Client: The target is the N(2)-fixation sustaining protein CowN, from Campylobacterales.

Its sequence is: MNETTDRYVTFANIDCYKYASEVLDGIIEVTTDEKFNNQFWDTFKSKIPQTYRDKNPDEKVLYLVCANVFYIEELFEVSKHERGLEIMKKCEYDCC

The starting minibinder is: SYNFDDLEREGVPSREGFEIFRGIRRELKRAQEEIFPQMSLEEQRARAVEIMDRTVARLAPGLSSRQRFILREMVLDLLAYMRVRAKEEQ

Co-folded model of the target and the binder:
């Protein structure tokens, strides 16, 4: 037996699709307020895969988030969505 | 328009592209707060390209012309977005 069966720490507790899904949750939450929504975010939301809505996020969800990291960070910064910003940064570092 | 997958297809790994773009974004946000309000759109676009050029010279001086073109388009797209956001806050 290797030294730790459950102890391959780097990805043992990281669910990148869950992180990306939580980022999308934050985006939707923030952009419900018209002050923060605009045509960019309407277009973005039209691209959200059905797998997110089915609660089974996959690589398409992650790809959409990773492709737009800096727009998402800006959104969470100006809206002061601290949880979303934290999740986005962790998602980018670990999963993108 | 272009994204990080386009850069990767042209030979810039996404992690490297993220690091370059993060440096550019930091400077763009500072400029937006400090100097862009006194500038026309064309002046802002020129300054954004200057920021990109300085950041590339520091972080990735070996980028090809094609890679720089893609990066430039991505930077100008980000500027356009930041301008829309700034107007909405007025």

Consultant: The structures and binding effects discussed here are all model predictions, so experiments might show something different.

Client: With the starting design as the reference, what does the binder mutation N3L do?

Consultant: Asn3 sits in a loop and makes no steady contact with the target. The mutation is predicted to impair binding. The mutant cannot be placed reliably on CowN, and the contacts do not explain why. The reference stays.

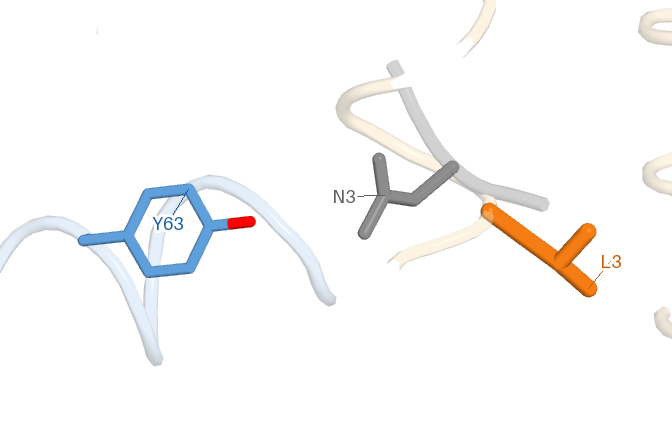
N3L is overlaid on the reference pose near target Tyr63, with the old side chain in gray, the new one in orange and target residues in blue. These views use one predicted model apiece and draw its polar contacts as dashes; the text follows the consensus of the predictions, so the two can differ.

Client: What about K29Q, in the binder's helix 2?

Consultant: Lys29 forms salt bridges with target Glu74 and Glu77. Predicted affinity is lower with glutamine, and the bound arrangement is uncertain. Glutamine is polar but neutral, so it probably gives up a useful attraction to these acidic residues.

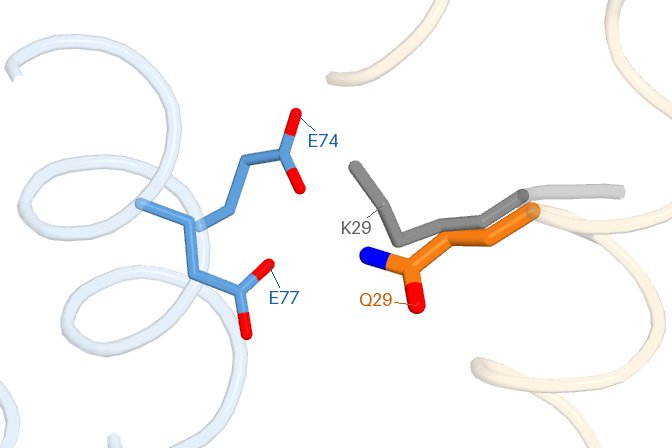
K29Q is overlaid on the reference pose beside target Glu74 and Glu77.

Client: How does R22V, on the same helix, fare?

Consultant: Arg22 lies against target Phe70 and pairs its charge with target Glu73 and Glu92. Valine is predicted to impair binding. No dependable complex emerges, but a short, uncharged side chain cannot form those salt bridges and may fall short of the ring too.

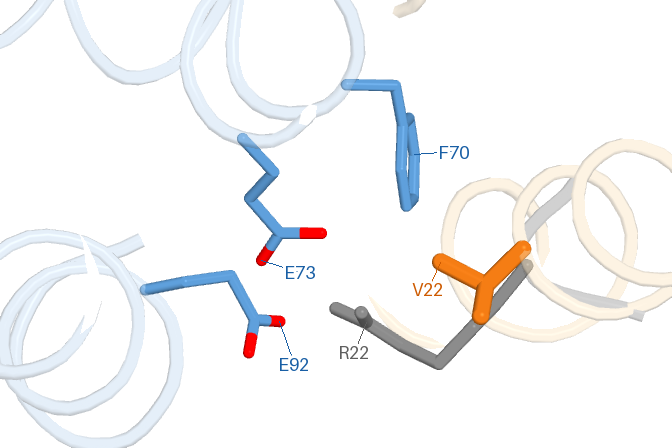
R22V is superimposed on the reference pose with target Phe70, Glu73 and Glu92.

Client: And R15L?

Consultant: Arg15, also in helix 2, makes a hydrogen bond to the backbone of target Tyr93. This mutant has lower predicted affinity. Its position on the target is unresolved, and a likely cause is that leucine's side chain cannot donate a hydrogen bond.

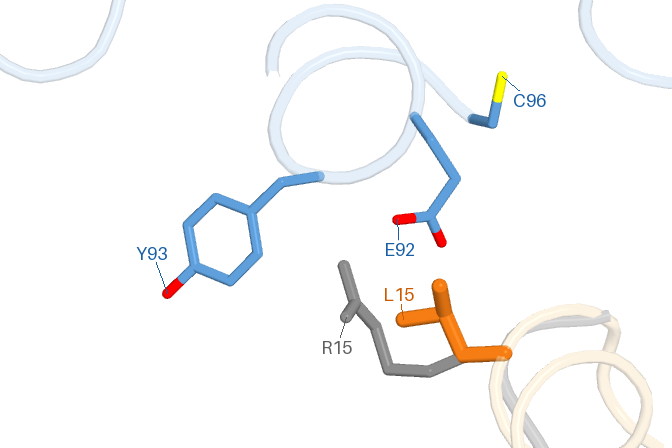
R15L is laid onto the reference pose near target Glu92, Tyr93 and Cys96.

Client: What happens with F4D, in helix 1?

Consultant: The binder's Phe4 rests against target Phe70. Replacing it is predicted to impair binding, leaving no trustworthy bound structure. Aspartate presumably loses the ring-to-ring packing and puts a charge next to a nonpolar surface, where shedding water is costly.

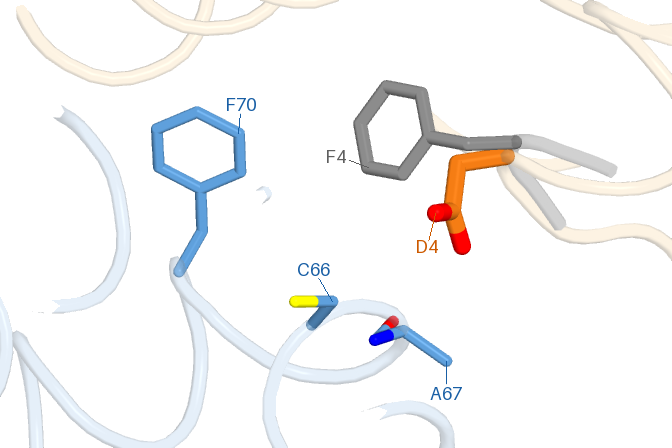
F4D is overlaid on the reference pose with target Cys66, Ala67 and Phe70.

Client: Back at binder position 29, what does K29E do?

Consultant: The reference still has lysine there, paired with target Glu74 and Glu77. Predicted affinity is lower than the reference's, and the mutant's placement is unclear. Glutamate may repel the target's acids, although the glutamine mutant suggests that losing the positive charge is enough to hurt.

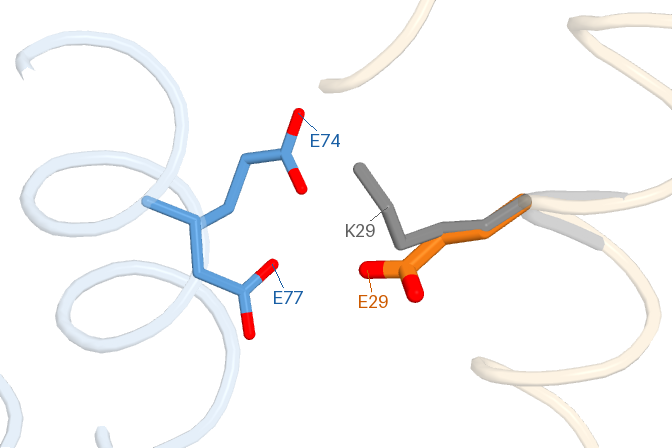
K29E is superimposed on the reference pose next to target Glu74 and Glu77.

Client: How about R15V?

Consultant: This replaces the arginine that reaches the backbone of target Tyr93. It is predicted to impair binding, and no clear binding mode appears. Valine and leucine differ in shape, but both lack arginine's reach, charge and hydrogen-bond donors, which may explain their shared outcome.

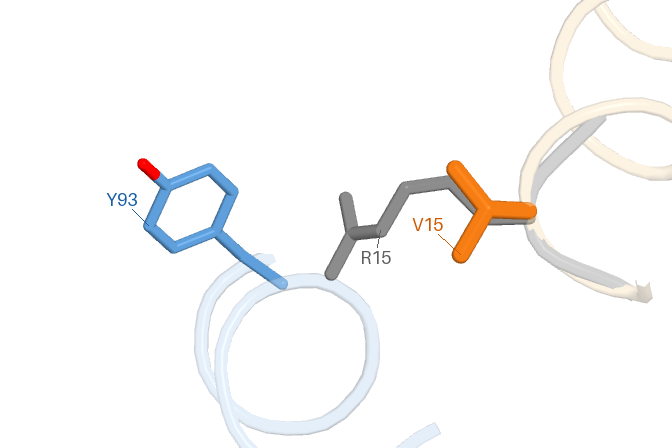
R15V is laid onto the reference pose beside target Tyr93.

Client: What does E88L do in helix 4?

Consultant: The binder's Glu88 only grazes Asn37 and Asn38 in a target loop. With leucine, predicted affinity is lower. The complex is too uncertain to show new contacts, but a hydrocarbon side chain is plausibly a poor partner for this polar loop.

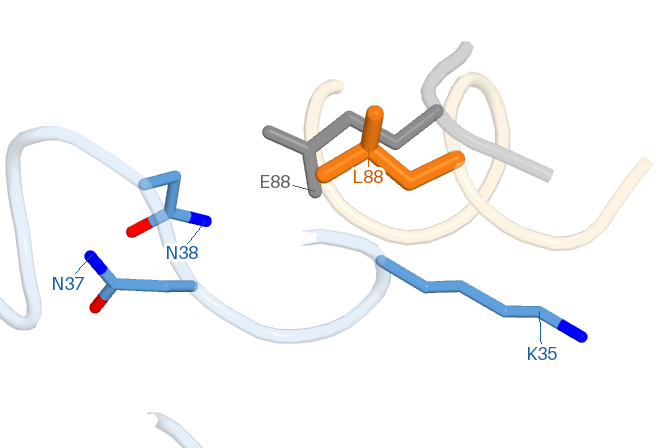
E88L is overlaid on the reference pose near target Lys35, Asn37 and Asn38.

Client: And L78A, in that same helix?

Consultant: Leu78 touches target Tyr71 with its side chain and hydrogen-bonds to it through its backbone. Alanine is predicted to impair binding, and the mutant has no well-defined position on CowN. Its backbone could still offer the hydrogen bond, so lost side-chain packing is the likelier cause. The starting design remains the reference.

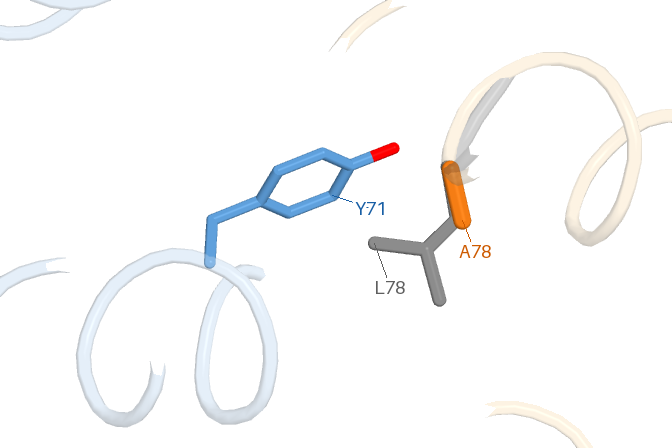
L78A is superimposed on the reference pose with target Tyr71.

Client: What comes of D5F?

Consultant: Asp5, in the binder's helix 1, has no lasting contact with the target. Predicted affinity is far higher with phenylalanine. The new ring settles against target Tyr63, Cys66 and Ala67, probably covering a largely nonpolar patch that aspartate leaves unused. Elsewhere, binder Asn3 now touches target Ala67, and binder Arg15 gains a salt bridge to target Glu92 and a hydrogen bond to its backbone. This mutant becomes the reference.

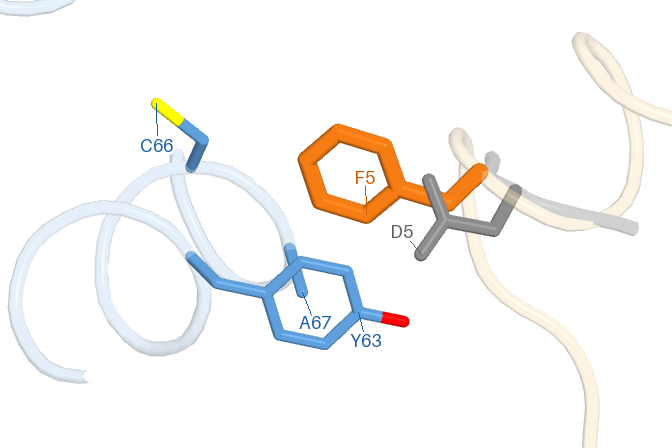
D5F is shown with target Tyr63, Cys66 and Ala67.

Client: On that background, what does E88Q do?

Consultant: Here Glu88 just brushes target Lys35, Asn37 and Asn38. The mutation is predicted to improve binding greatly. Gln88 hydrogen-bonds to the backbone of target Lys35 and Asn37, and also to Asn38. In addition, binder Tyr81 gains packing against target Trp41, and binder Val84 against target Asn38.

Glutamine's amide can donate hydrogen bonds to backbone carbonyls, which neither a glutamate nor a leucine side chain can do. That may be why simply removing the charge with E88L does not help, though that mutant also lacks Phe5. The reference now carries D5F and E88Q.

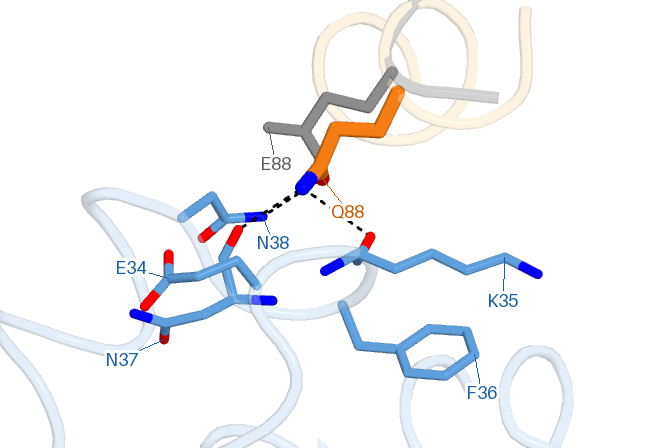
E88Q is shown beside target Glu34, Lys35, Phe36, Asn37 and Asn38.

Client: How does F5T compare with that reference?

Consultant: The binder's Phe5 covers target Tyr63, Cys66 and Ala67. Threonine gives lower predicted affinity. It keeps no steady hold on the target and, like aspartate, is probably too short and polar for this patch. Phe5 stays.

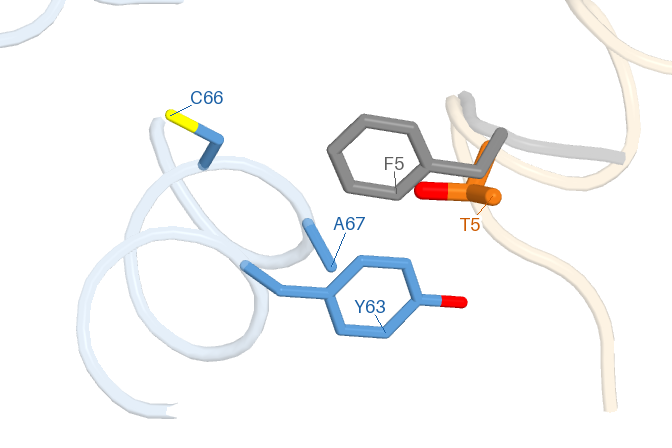
F5T is shown near target Tyr63, Cys66 and Ala67.

Client: What about L78F?

Consultant: Leu78 still leans on target Tyr71 and makes its backbone hydrogen bond there. Phenylalanine is predicted to improve binding. It preserves those interactions and also reaches target Phe70. Together with the alanine mutant, this suggests that the site rewards a nonpolar side chain large enough to span the neighboring rings. L78F joins the reference.

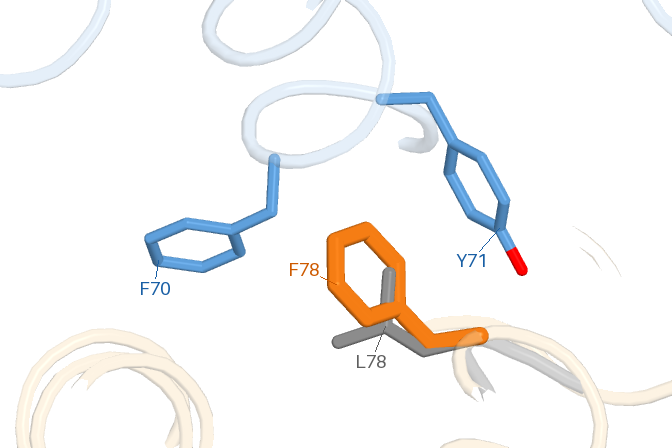
L78F is shown with target Phe70 and Tyr71.

Client: And F5M?

Consultant: Phe5 sits on target Tyr63, Cys66 and Ala67, as before. Predicted affinity is about the same with methionine. Met5 contacts Tyr63 and Cys66 but not Ala67, while binder Lys29 picks up a salt bridge to target Glu77. A sizable hydrophobic side chain seems sufficient here, even without a ring. The reference keeps phenylalanine.

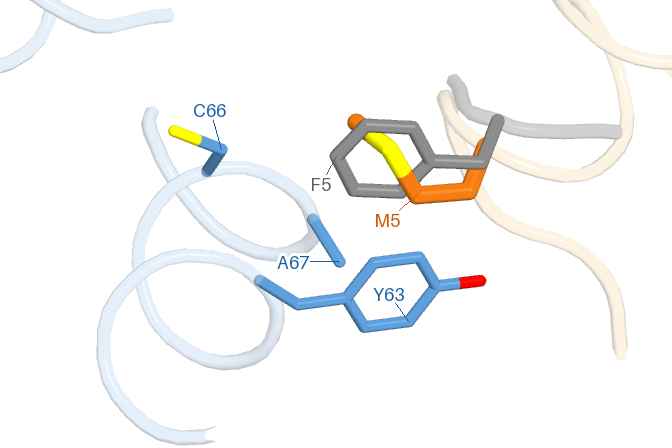
F5M is shown alongside target Tyr63, Cys66 and Ala67.

Client: What is the effect of V84Q?

Consultant: Val84, in the binder's helix 4, lies against target Asn38. The mutation leaves predicted binding essentially unchanged. Gln84 touches the same residue without adding a hydrogen bond, so its amide apparently offers nothing extra. Val84 is retained.

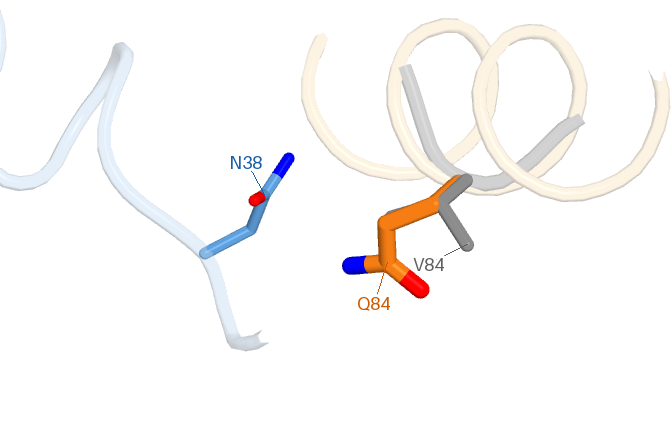
V84Q is shown next to target Asn38.

Client: How does R85M fare?

Consultant: Arg85, also in helix 4, hydrogen-bonds to the backbone of target Phe36, lies along Phe36, Glu74 and Val78, and forms a salt bridge with Glu74. The mutant's predicted affinity is comparable to the reference's. Met85 gives up the polar interactions and nestles against target Leu75 and Val78.

Elsewhere, binder Arg25 gains a salt bridge with target Glu73, binder Lys29 touches target Glu74, and binder Tyr81 hydrogen-bonds to the backbone of target Tyr71. These contacts and the methionine's packing may offset the losses. The reference keeps Arg85.

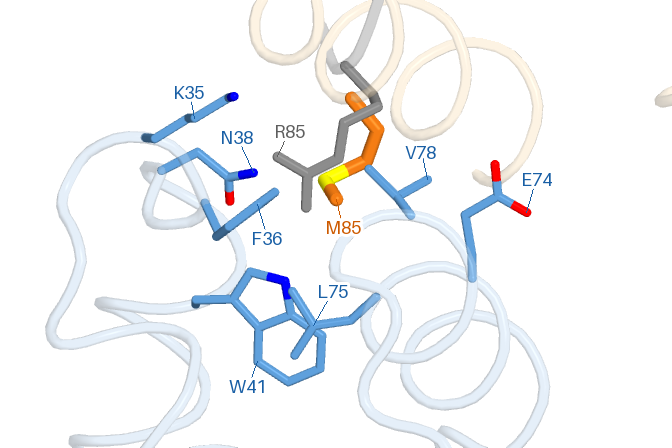
R85M is shown among target Lys35, Phe36, Asn38, Trp41, Glu74, Leu75 and Val78.

Client: Which design is best overall?

Consultant: It is the one carrying D5F, L78F and E88Q. Its predicted affinity is far higher than the starting design's, and its interface is modelled with confidence.

Its sequence is: SYNFFDLEREGVPSREGFEIFRGIRRELKRAQEEIFPQMSLEEQRARAVEIMDRTVARLAPGLSSRQRFILREMVLDFLAYMRVRAKQEQ

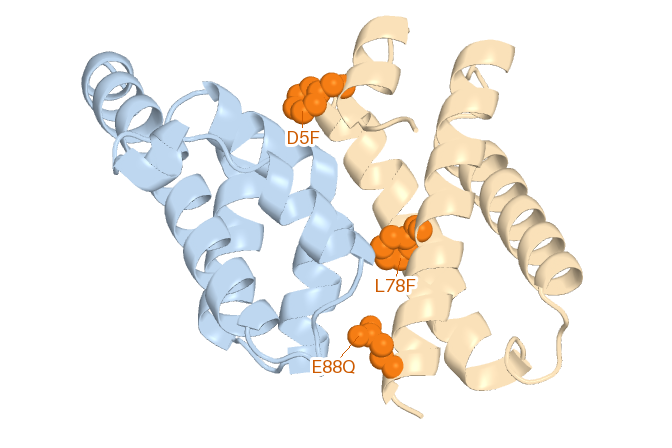
The whole final complex is shown with the target in pale blue, the binder in pale orange and the side chains that differ from the start as orange spheres.

Client: So what does this target want from a binder?

Consultant: The predictions favor large hydrophobic side chains around target Phe70 and Tyr71. Binder Phe4, Phe18, Phe21 and Phe78 gather on Phe70, while binder Phe78 and Tyr81 meet Tyr71. Tyr81 also hydrogen-bonds to target Trp41 and Glu74. Phenylalanine or methionine at binder position 5 extends the coverage to target Tyr63 and Cys66.

Around that core, they favor long, positive side chains on the binder's helix 2, with Arg15 reaching the backbone of target Tyr93, and Arg22 and Arg25 pairing with target Glu92 and Glu77. Binder Lys29 matters in the starting design, though it is not a steady contact in the final one. At binder position 88, glutamine suits the target loop from Lys35 to Asn38. The roles of binder positions 18, 21, 25 and 81 rest on modelled contacts alone, since no mutant tests them.

The binder appears to tolerate glutamine at 84 and methionine at 85. The predictions argue against small or acidic replacements for the rings at 4, 5 and 78, against removing the positive side chains at 15, 22 and 29, and against leucine at 3 or 88.